Nanobody variants against a Halobacteriales Fido domain

The surface covered by this nanobody, on a Fido domain-containing protein from Halobacteriales, was made of helices and adjoining loops, with a mixture of hydrophobic, polar and charged side chains. All structures and binding effects described here were inferred by computation, and none was observed experimentally.

Target sequence: MSEGLPTPAEIVDAHSQIEEAYDLKYTGVRIATPKLTLREDVVDPAAEHEGVFRRAAALLFGIQSAHVFEDGNKRTAWTVTRSYLKREGIDLDPPQDDETIERIVRRAGLFETDELAEWLETGEIDESKLPEH

Starting nanobody: DVQLVESGGGLVQPGGSLRLSCAASGRTFSIFAMGWFRQAPGKEREFIGAIIWKSGITYYALSEYGRFTISRDNSKNTLYLQMNSLRPEDTAVYYCAARTKGGGVAGRRFDYWGQGTLVTVSS

The two are predicted to dock like this:
Amino acid sequence: MSEGLPTPAEIVDAHSQIEEAYDLKYTGVRIATPKLTLREDVVDPAAEHEGVFRRAAALLFGIQSAHVFEDGNKRTAWTVTRSYLKREGIDLDPPQDDETIERIVRRAGLFETDELAEWLETGEIDESKLPEH
Amino acid sequence: DVQLVESGGGLVQPGGSLRLSCAASGRTFSIFAMGWFRQAPGKEREFIGAIIWKSGITYYALSEYGRFTISRDNSKNTLYLQMNSLRPEDTAVYYCAARTKGGGVAGRRFDYWGQGTLVTVSS
């Protein structure tokens, strides 16, 4: 059930583009087996969820929590998640301002999958769970 | 199954520091994340924070920002909680918890729990 989900190679490619676009201070991968780790810890787990928003939420958290890149993990997670939803016909446009969106993304692990999926679908999320920093 | 044993609790003065340890045993290869919780008398169990076991990425509850640090030693299957600038309101039983491999967002739902270690912060 991974049809439509990004491949590990696509995630690595998205990260390479982030490195170039943002002139990241630290580049490359942090671990020896980035594609295998992305397959086992990110893409395959995401495929186990039913529905595009739950899968997108799993990608958003999973890319960050797997931490295969030296830098740019959060931006890569966001870009890949938006691209996945776009491929599925959804233009992601949350109602929060950019600073709040960044805080939600950075702290994705503080939310359950269903909570992140609800936010991606409807824009609603309990912002009181977010630390100020 | 995974078994968890906390240690390091005790009596400490306000402003002091304490490091808690949690040794994991059993099917430790299955651990996805480990975390710390606490429960003060008459209160509900409160999430402190968690660490993704393989990557070391940490998540902290809002109330503990800056004073508590979670770390782990993969080679010893041991989770740590470093607590600094302790206050009387930090008095609680501290619990170690683990969740096993699975998909989705790593949250506060944990399948295995230790017995807890008491921390008392008092003059």

Numbering is sequential along each chain, with no antibody scheme applied. The starting nanobody served as the first working design.

The first variant combined F32→D in CDR1 with I57→Q in CDR2, replacing residues that rested on target F61 and H67, respectively. It was computed to be strongly unfavorable and was dropped. No reliable pose emerged. A carboxylate probably made a poor partner for a phenyl ring, though either edit could have been responsible.

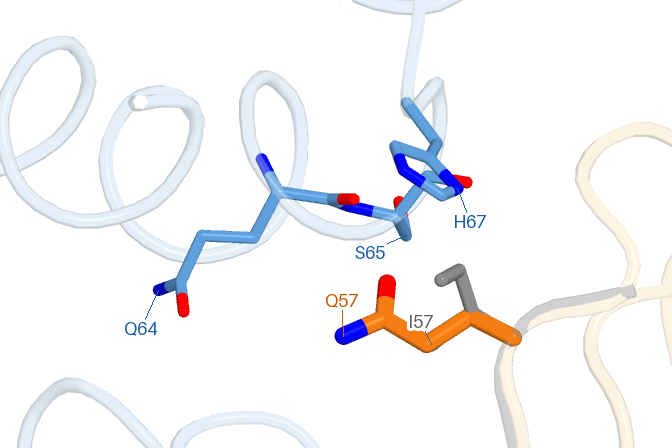
I57→Q, overlaid on the earlier pose near target Q64, S65 and H67, with the old side chain gray, the new one orange and target residues blue. In every panel, a dashed line is a polar contact in that particular model; only those that persist from model to model count as bonds in the text.

Next came I52→F in CDR2 and R109→G in CDR3. The isoleucine lay against target S65 and the arginine against target E112. The pair was computed to be highly unfavorable, and its placement was uncertain. Crowding by the ring and loss of a positive charge near the glutamate were both plausible causes.

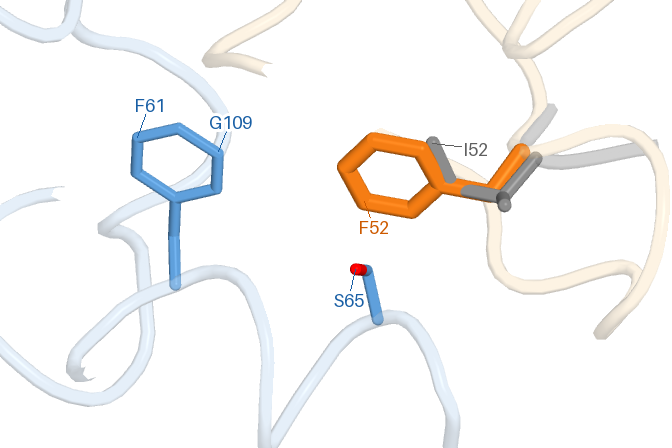
I52→F beside target F61, S65 and G109.

Within CDR3, K101→P changed a residue with no persistent target contact, and A106→S one that grazed target G109. The computed effect was again very unfavorable. There was no dependable complex to inspect, but proline may have restricted the loop, or serine made a small contact too polar.

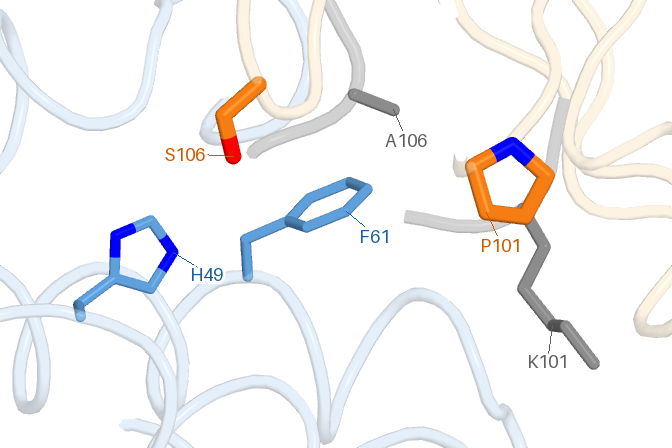
K101→P and A106→S, overlaid near target H49 and F61.

F32→N replaced the ring lying on target F61, while V105→T altered a CDR3 residue that brushed target F61 and G109. Together they were computed to be markedly unfavorable, leaving the pose unresolved. Both added polarity beside the target's phenylalanine, which may have spoiled hydrophobic packing.

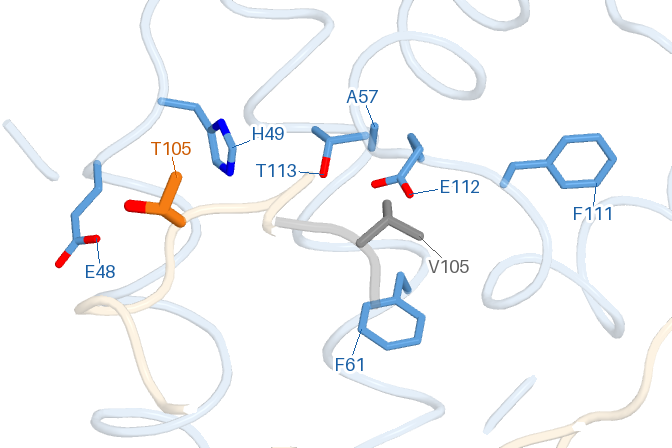
V105→T, overlaid near target F61, F111 and E112.

Another variant paired K54→G, at a CDR2 lysine salt-bridged to target D41, with G103→D, at a CDR3 glycine lacking a regular partner. This was computed to be strongly unfavorable, with no trustworthy docking geometry. Both edits made the binder more negative, probably a poor match for the acidic residues of this site.

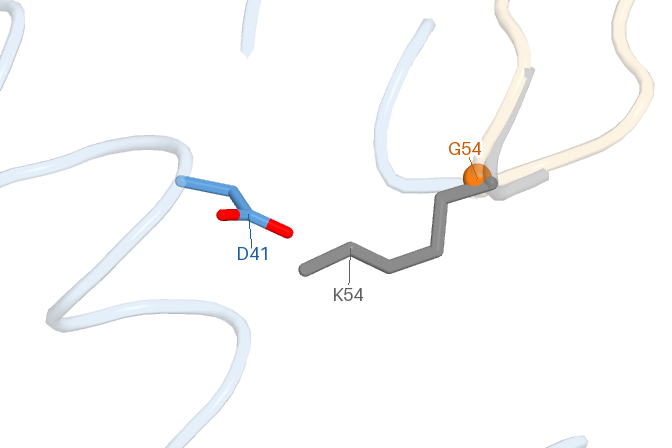
K54→G, overlaid near target D41.

S55→Q was tried with V105→A. The CDR2 serine hydrogen-bonded to the backbone of target S65, and the valine lightly touched target F61 and G109. The computed result was heavily unfavorable, so the starting nanobody remained the working design. No clear pose was found; glutamine may have been too long for the serine's bond, or alanine too small for the valine's space.

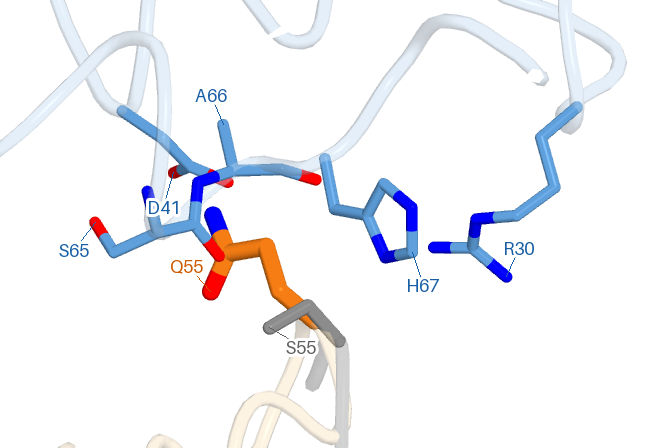
S55→Q, overlaid near target R30, S65 and A66.

G102→F put a ring on a CDR3 glycine that had no consistent contact with the target. It was computed to be strongly favorable and became the working design. F102 packed against target P45, A58, F61 and G62. These helical residues offered a largely nonpolar surface, where the small alanine and glycine probably left room to bury a ring.

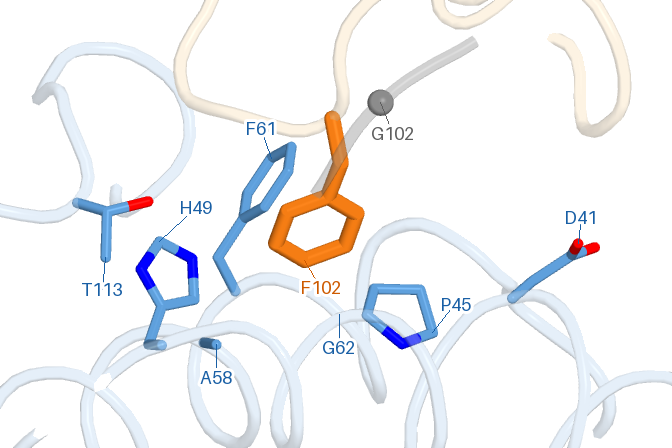
G102→F among target P45, A58, F61 and G62.

On that background, I57→Y enlarged the residue resting on target H67. The edit was computed to be about neutral and was not kept. Tyrosine touched target S65 as well as H67, binder K54 gained a salt bridge to target E40 and packing on D41, and binder S55 gained a backbone hydrogen bond to target R30. Why these additions brought no net benefit was unclear.

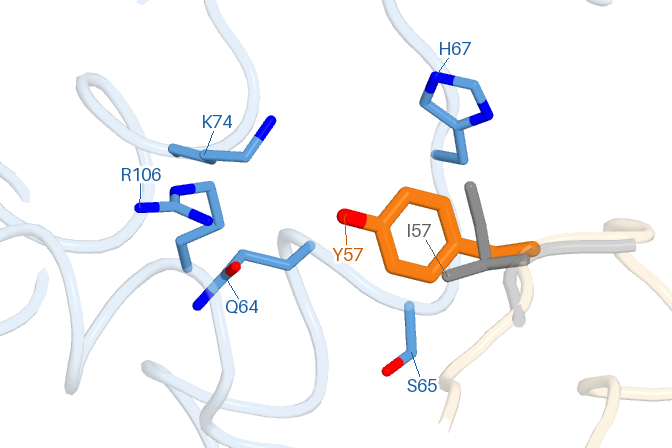
I57→Y near target Q64, S65 and H67.

G103→V changed the glycine beside the new phenylalanine, which now skimmed target F61, E112 and T113. This was computed to be very unfavorable and was discarded. The binder could not be placed reliably. A branched side chain may not have fitted so near the target, or the loop may have needed backbone angles accessible mainly to glycine.

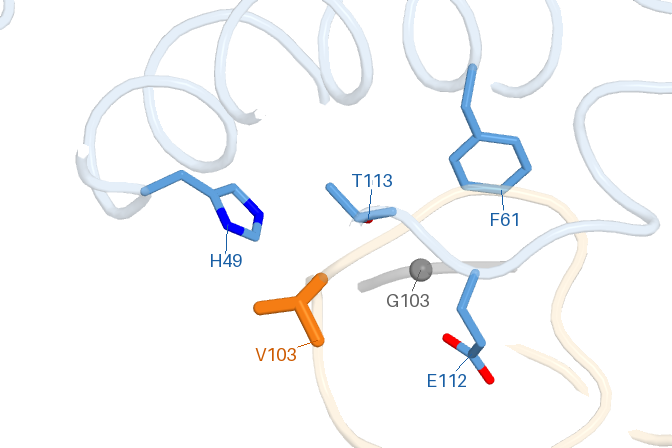
G103→V, overlaid near target F61, E112 and T113.

K54→R and R109→N then changed two charged contacts: the lysine's salt bridge to target D41, and the arginine's bridges to target E112 and D114. Computed to be favorable, both edits entered the working design. R54 kept the D41 bridge, whereas N109 only brushed E112. Arginine's broad guanidinium group may have suited the acidic helix better, but the contacts did not explain the gain, and neither edit was tested alone.

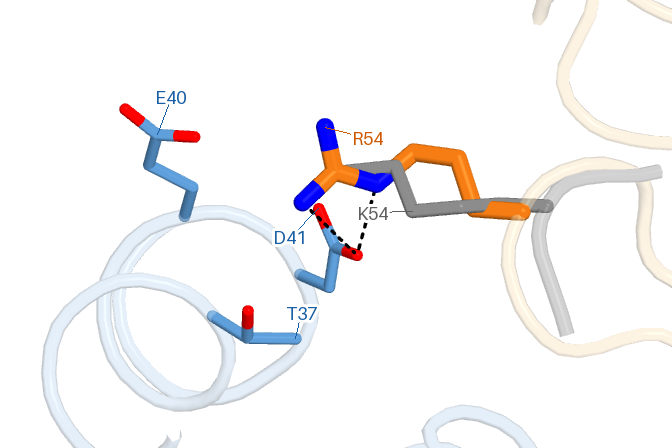
K54→R beside target T37, E40 and D41.

F29→S, at a CDR1 position with no sustained target contact, came with I57→V, at the residue against target H67. This pair was computed to be favorable and was carried forward. S29 also lacked a steady partner, while V57 lay on both target S65 and H67. The shorter side chain may have let CDR2 settle more snugly, although an indirect effect through CDR1 was also possible.

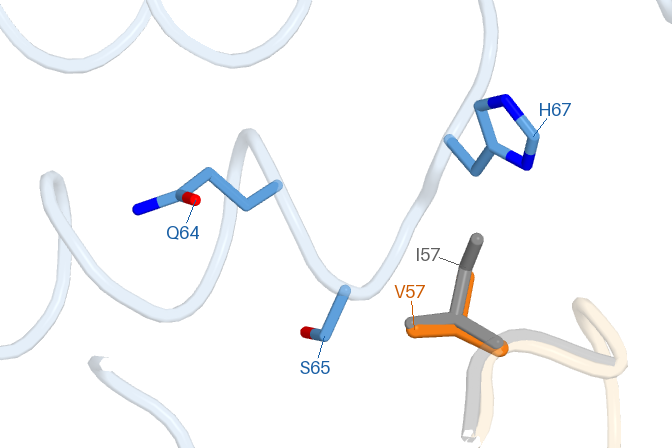
I57→V near target Q64, S65 and H67.

Y59→W enlarged the CDR2 aromatic lying on target F61 and G109. The computed outcome was essentially unchanged, and tyrosine stayed. Tryptophan retained those contacts, reached target Q64, S65, R107 and L110, and hydrogen-bonded to the backbone of target R106. The cost of accommodating the larger ring may have offset its wider reach.

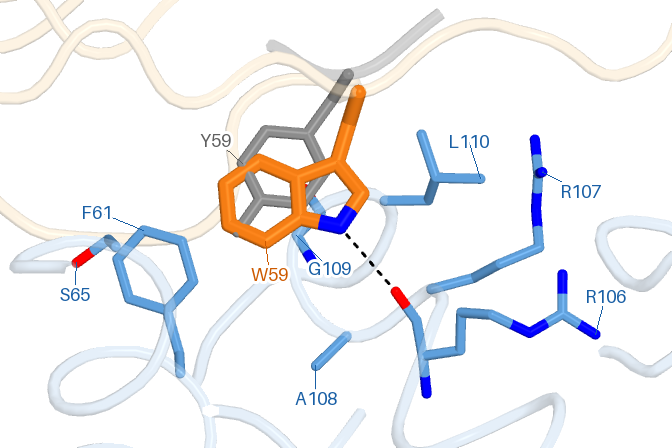
Y59→W among target F61, R106, G109 and L110.

The binder's N109, by now hydrogen-bonded to target E112, was trimmed by N109→G. This was computed to be roughly neutral and was not adopted. The glycine made no lasting contact, but binder R108 came to rest on E112, perhaps compensating for the lost bond.

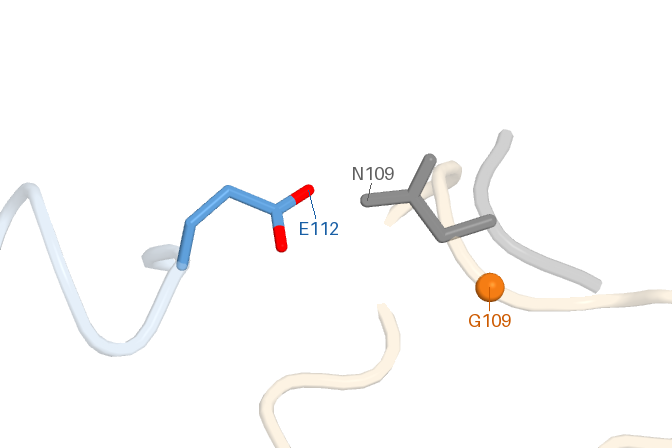
N109→G beside target E112.

S55→Y and Y59→S exchanged a small and a large residue within CDR2. S55 had hydrogen bonds to target R30 and S65 and touched A66, while Y59 covered target F61 and G109. The exchange was computed to be severely unfavorable and yielded no credible pose. It may have overfilled one position while emptying the other.

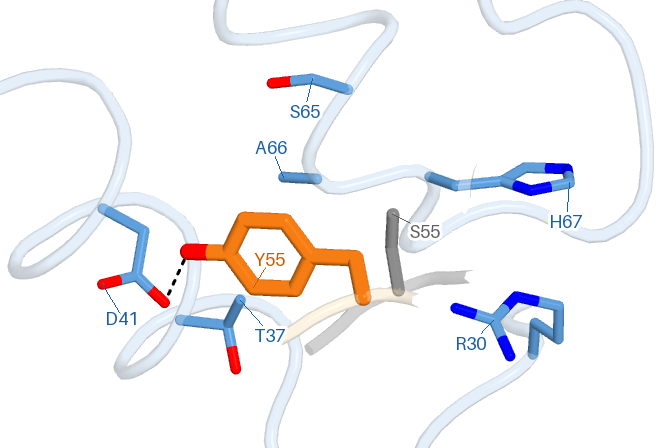
S55→Y near target R30, S65 and A66.

Y59→R, on its own, replaced the same ring over target F61 and G109. Its computed effect was strongly unfavorable, with no well-defined complex. Since tryptophan had been tolerated, this position probably called for an aromatic face that a flexible, charged chain could not supply. Target R106 and R107 may also have repelled it.

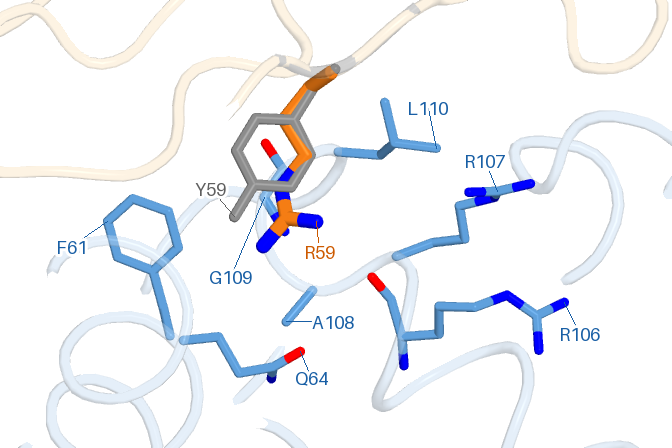
Y59→R, overlaid near target F61, R106, R107 and G109.

F102→G removed the ring lying across target P45, A58, F61 and G62. The reversion was computed to be unfavorable, so phenylalanine stayed. Glycine lost those contacts, although binder Y59 picked up target L110. The penalty was less dramatic than the earlier gain, perhaps because the intervening edits helped support the interface.

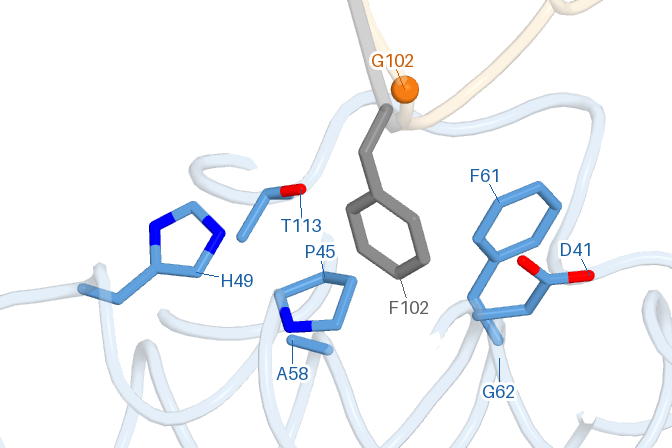
F102→G among target P45, A58, F61 and G62.

S55→T added a methyl group to the serine that bonded to target R30 and S65 and rested on A66. It was computed to be strongly unfavorable and was rejected. Threonine kept the S65 bond and A66 contact and touched target H67, but the backbone hydrogen bond to R30 disappeared, as did the salt bridge from binder R54 to target E40. Branching probably shifted this tightly fitted stretch of CDR2.

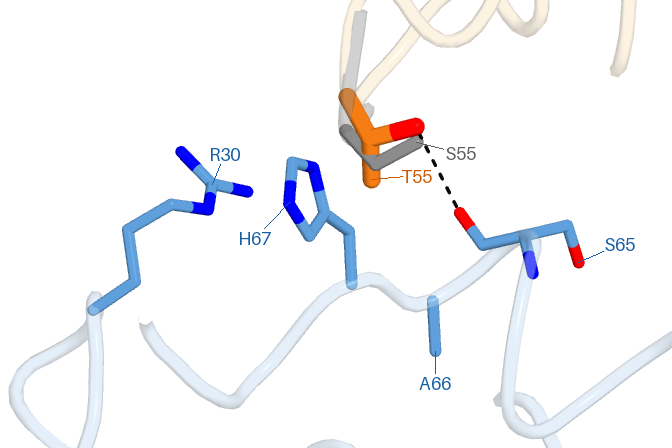
S55→T beside target R30, S65, A66 and H67.

The best design overall carried F29→S, K54→R, I57→V, G102→F and R109→N. It was computed to be far more favorable than the start, with a confidently predicted interface.

Final nanobody: DVQLVESGGGLVQPGGSLRLSCAASGRTSSIFAMGWFRQAPGKEREFIGAIIWRSGVTYYALSEYGRFTISRDNSKNTLYLQMNSLRPEDTAVYYCAARTKFGGVAGRNFDYWGQGTLVTVSS

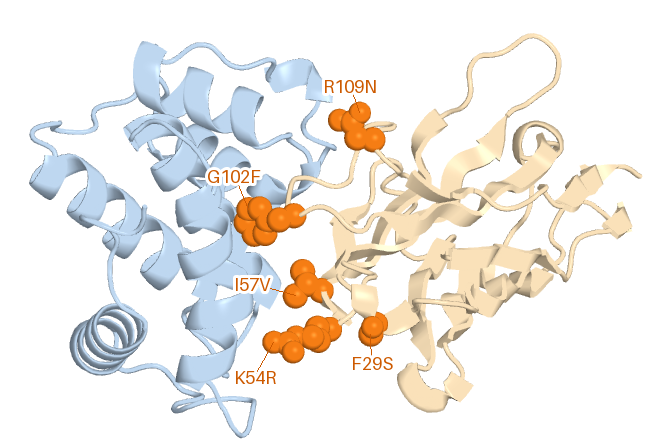
The whole final complex, with the target pale blue, the binder pale orange and side chains that differ from the start as orange spheres.

The predictions favored a binder that surrounded target F61 with aromatic rings: F32, tyrosine or tryptophan at 59, and F102, the clearest single gain. In CDR2 they favored serine at 55 against the target backbone, a positive residue at 54 facing target E40 and D41, and hydrophobic packing from I52 and V57 around target S65 and H67, with room for tyrosine at 57. In CDR3, V105 made a backbone hydrogen bond with target G109, A106 lay on target L110, and R99 and N109 engaged target E112, though the asparagine appeared dispensable.

The clearest things to avoid in the binder were threonine at 55, valine in place of G103, arginine at 59 and loss of the ring at 102. Polar replacements for F32 and added negative charge also looked unfavorable, though only paired edits tested them. Extra contacts alone did not ensure better predicted binding.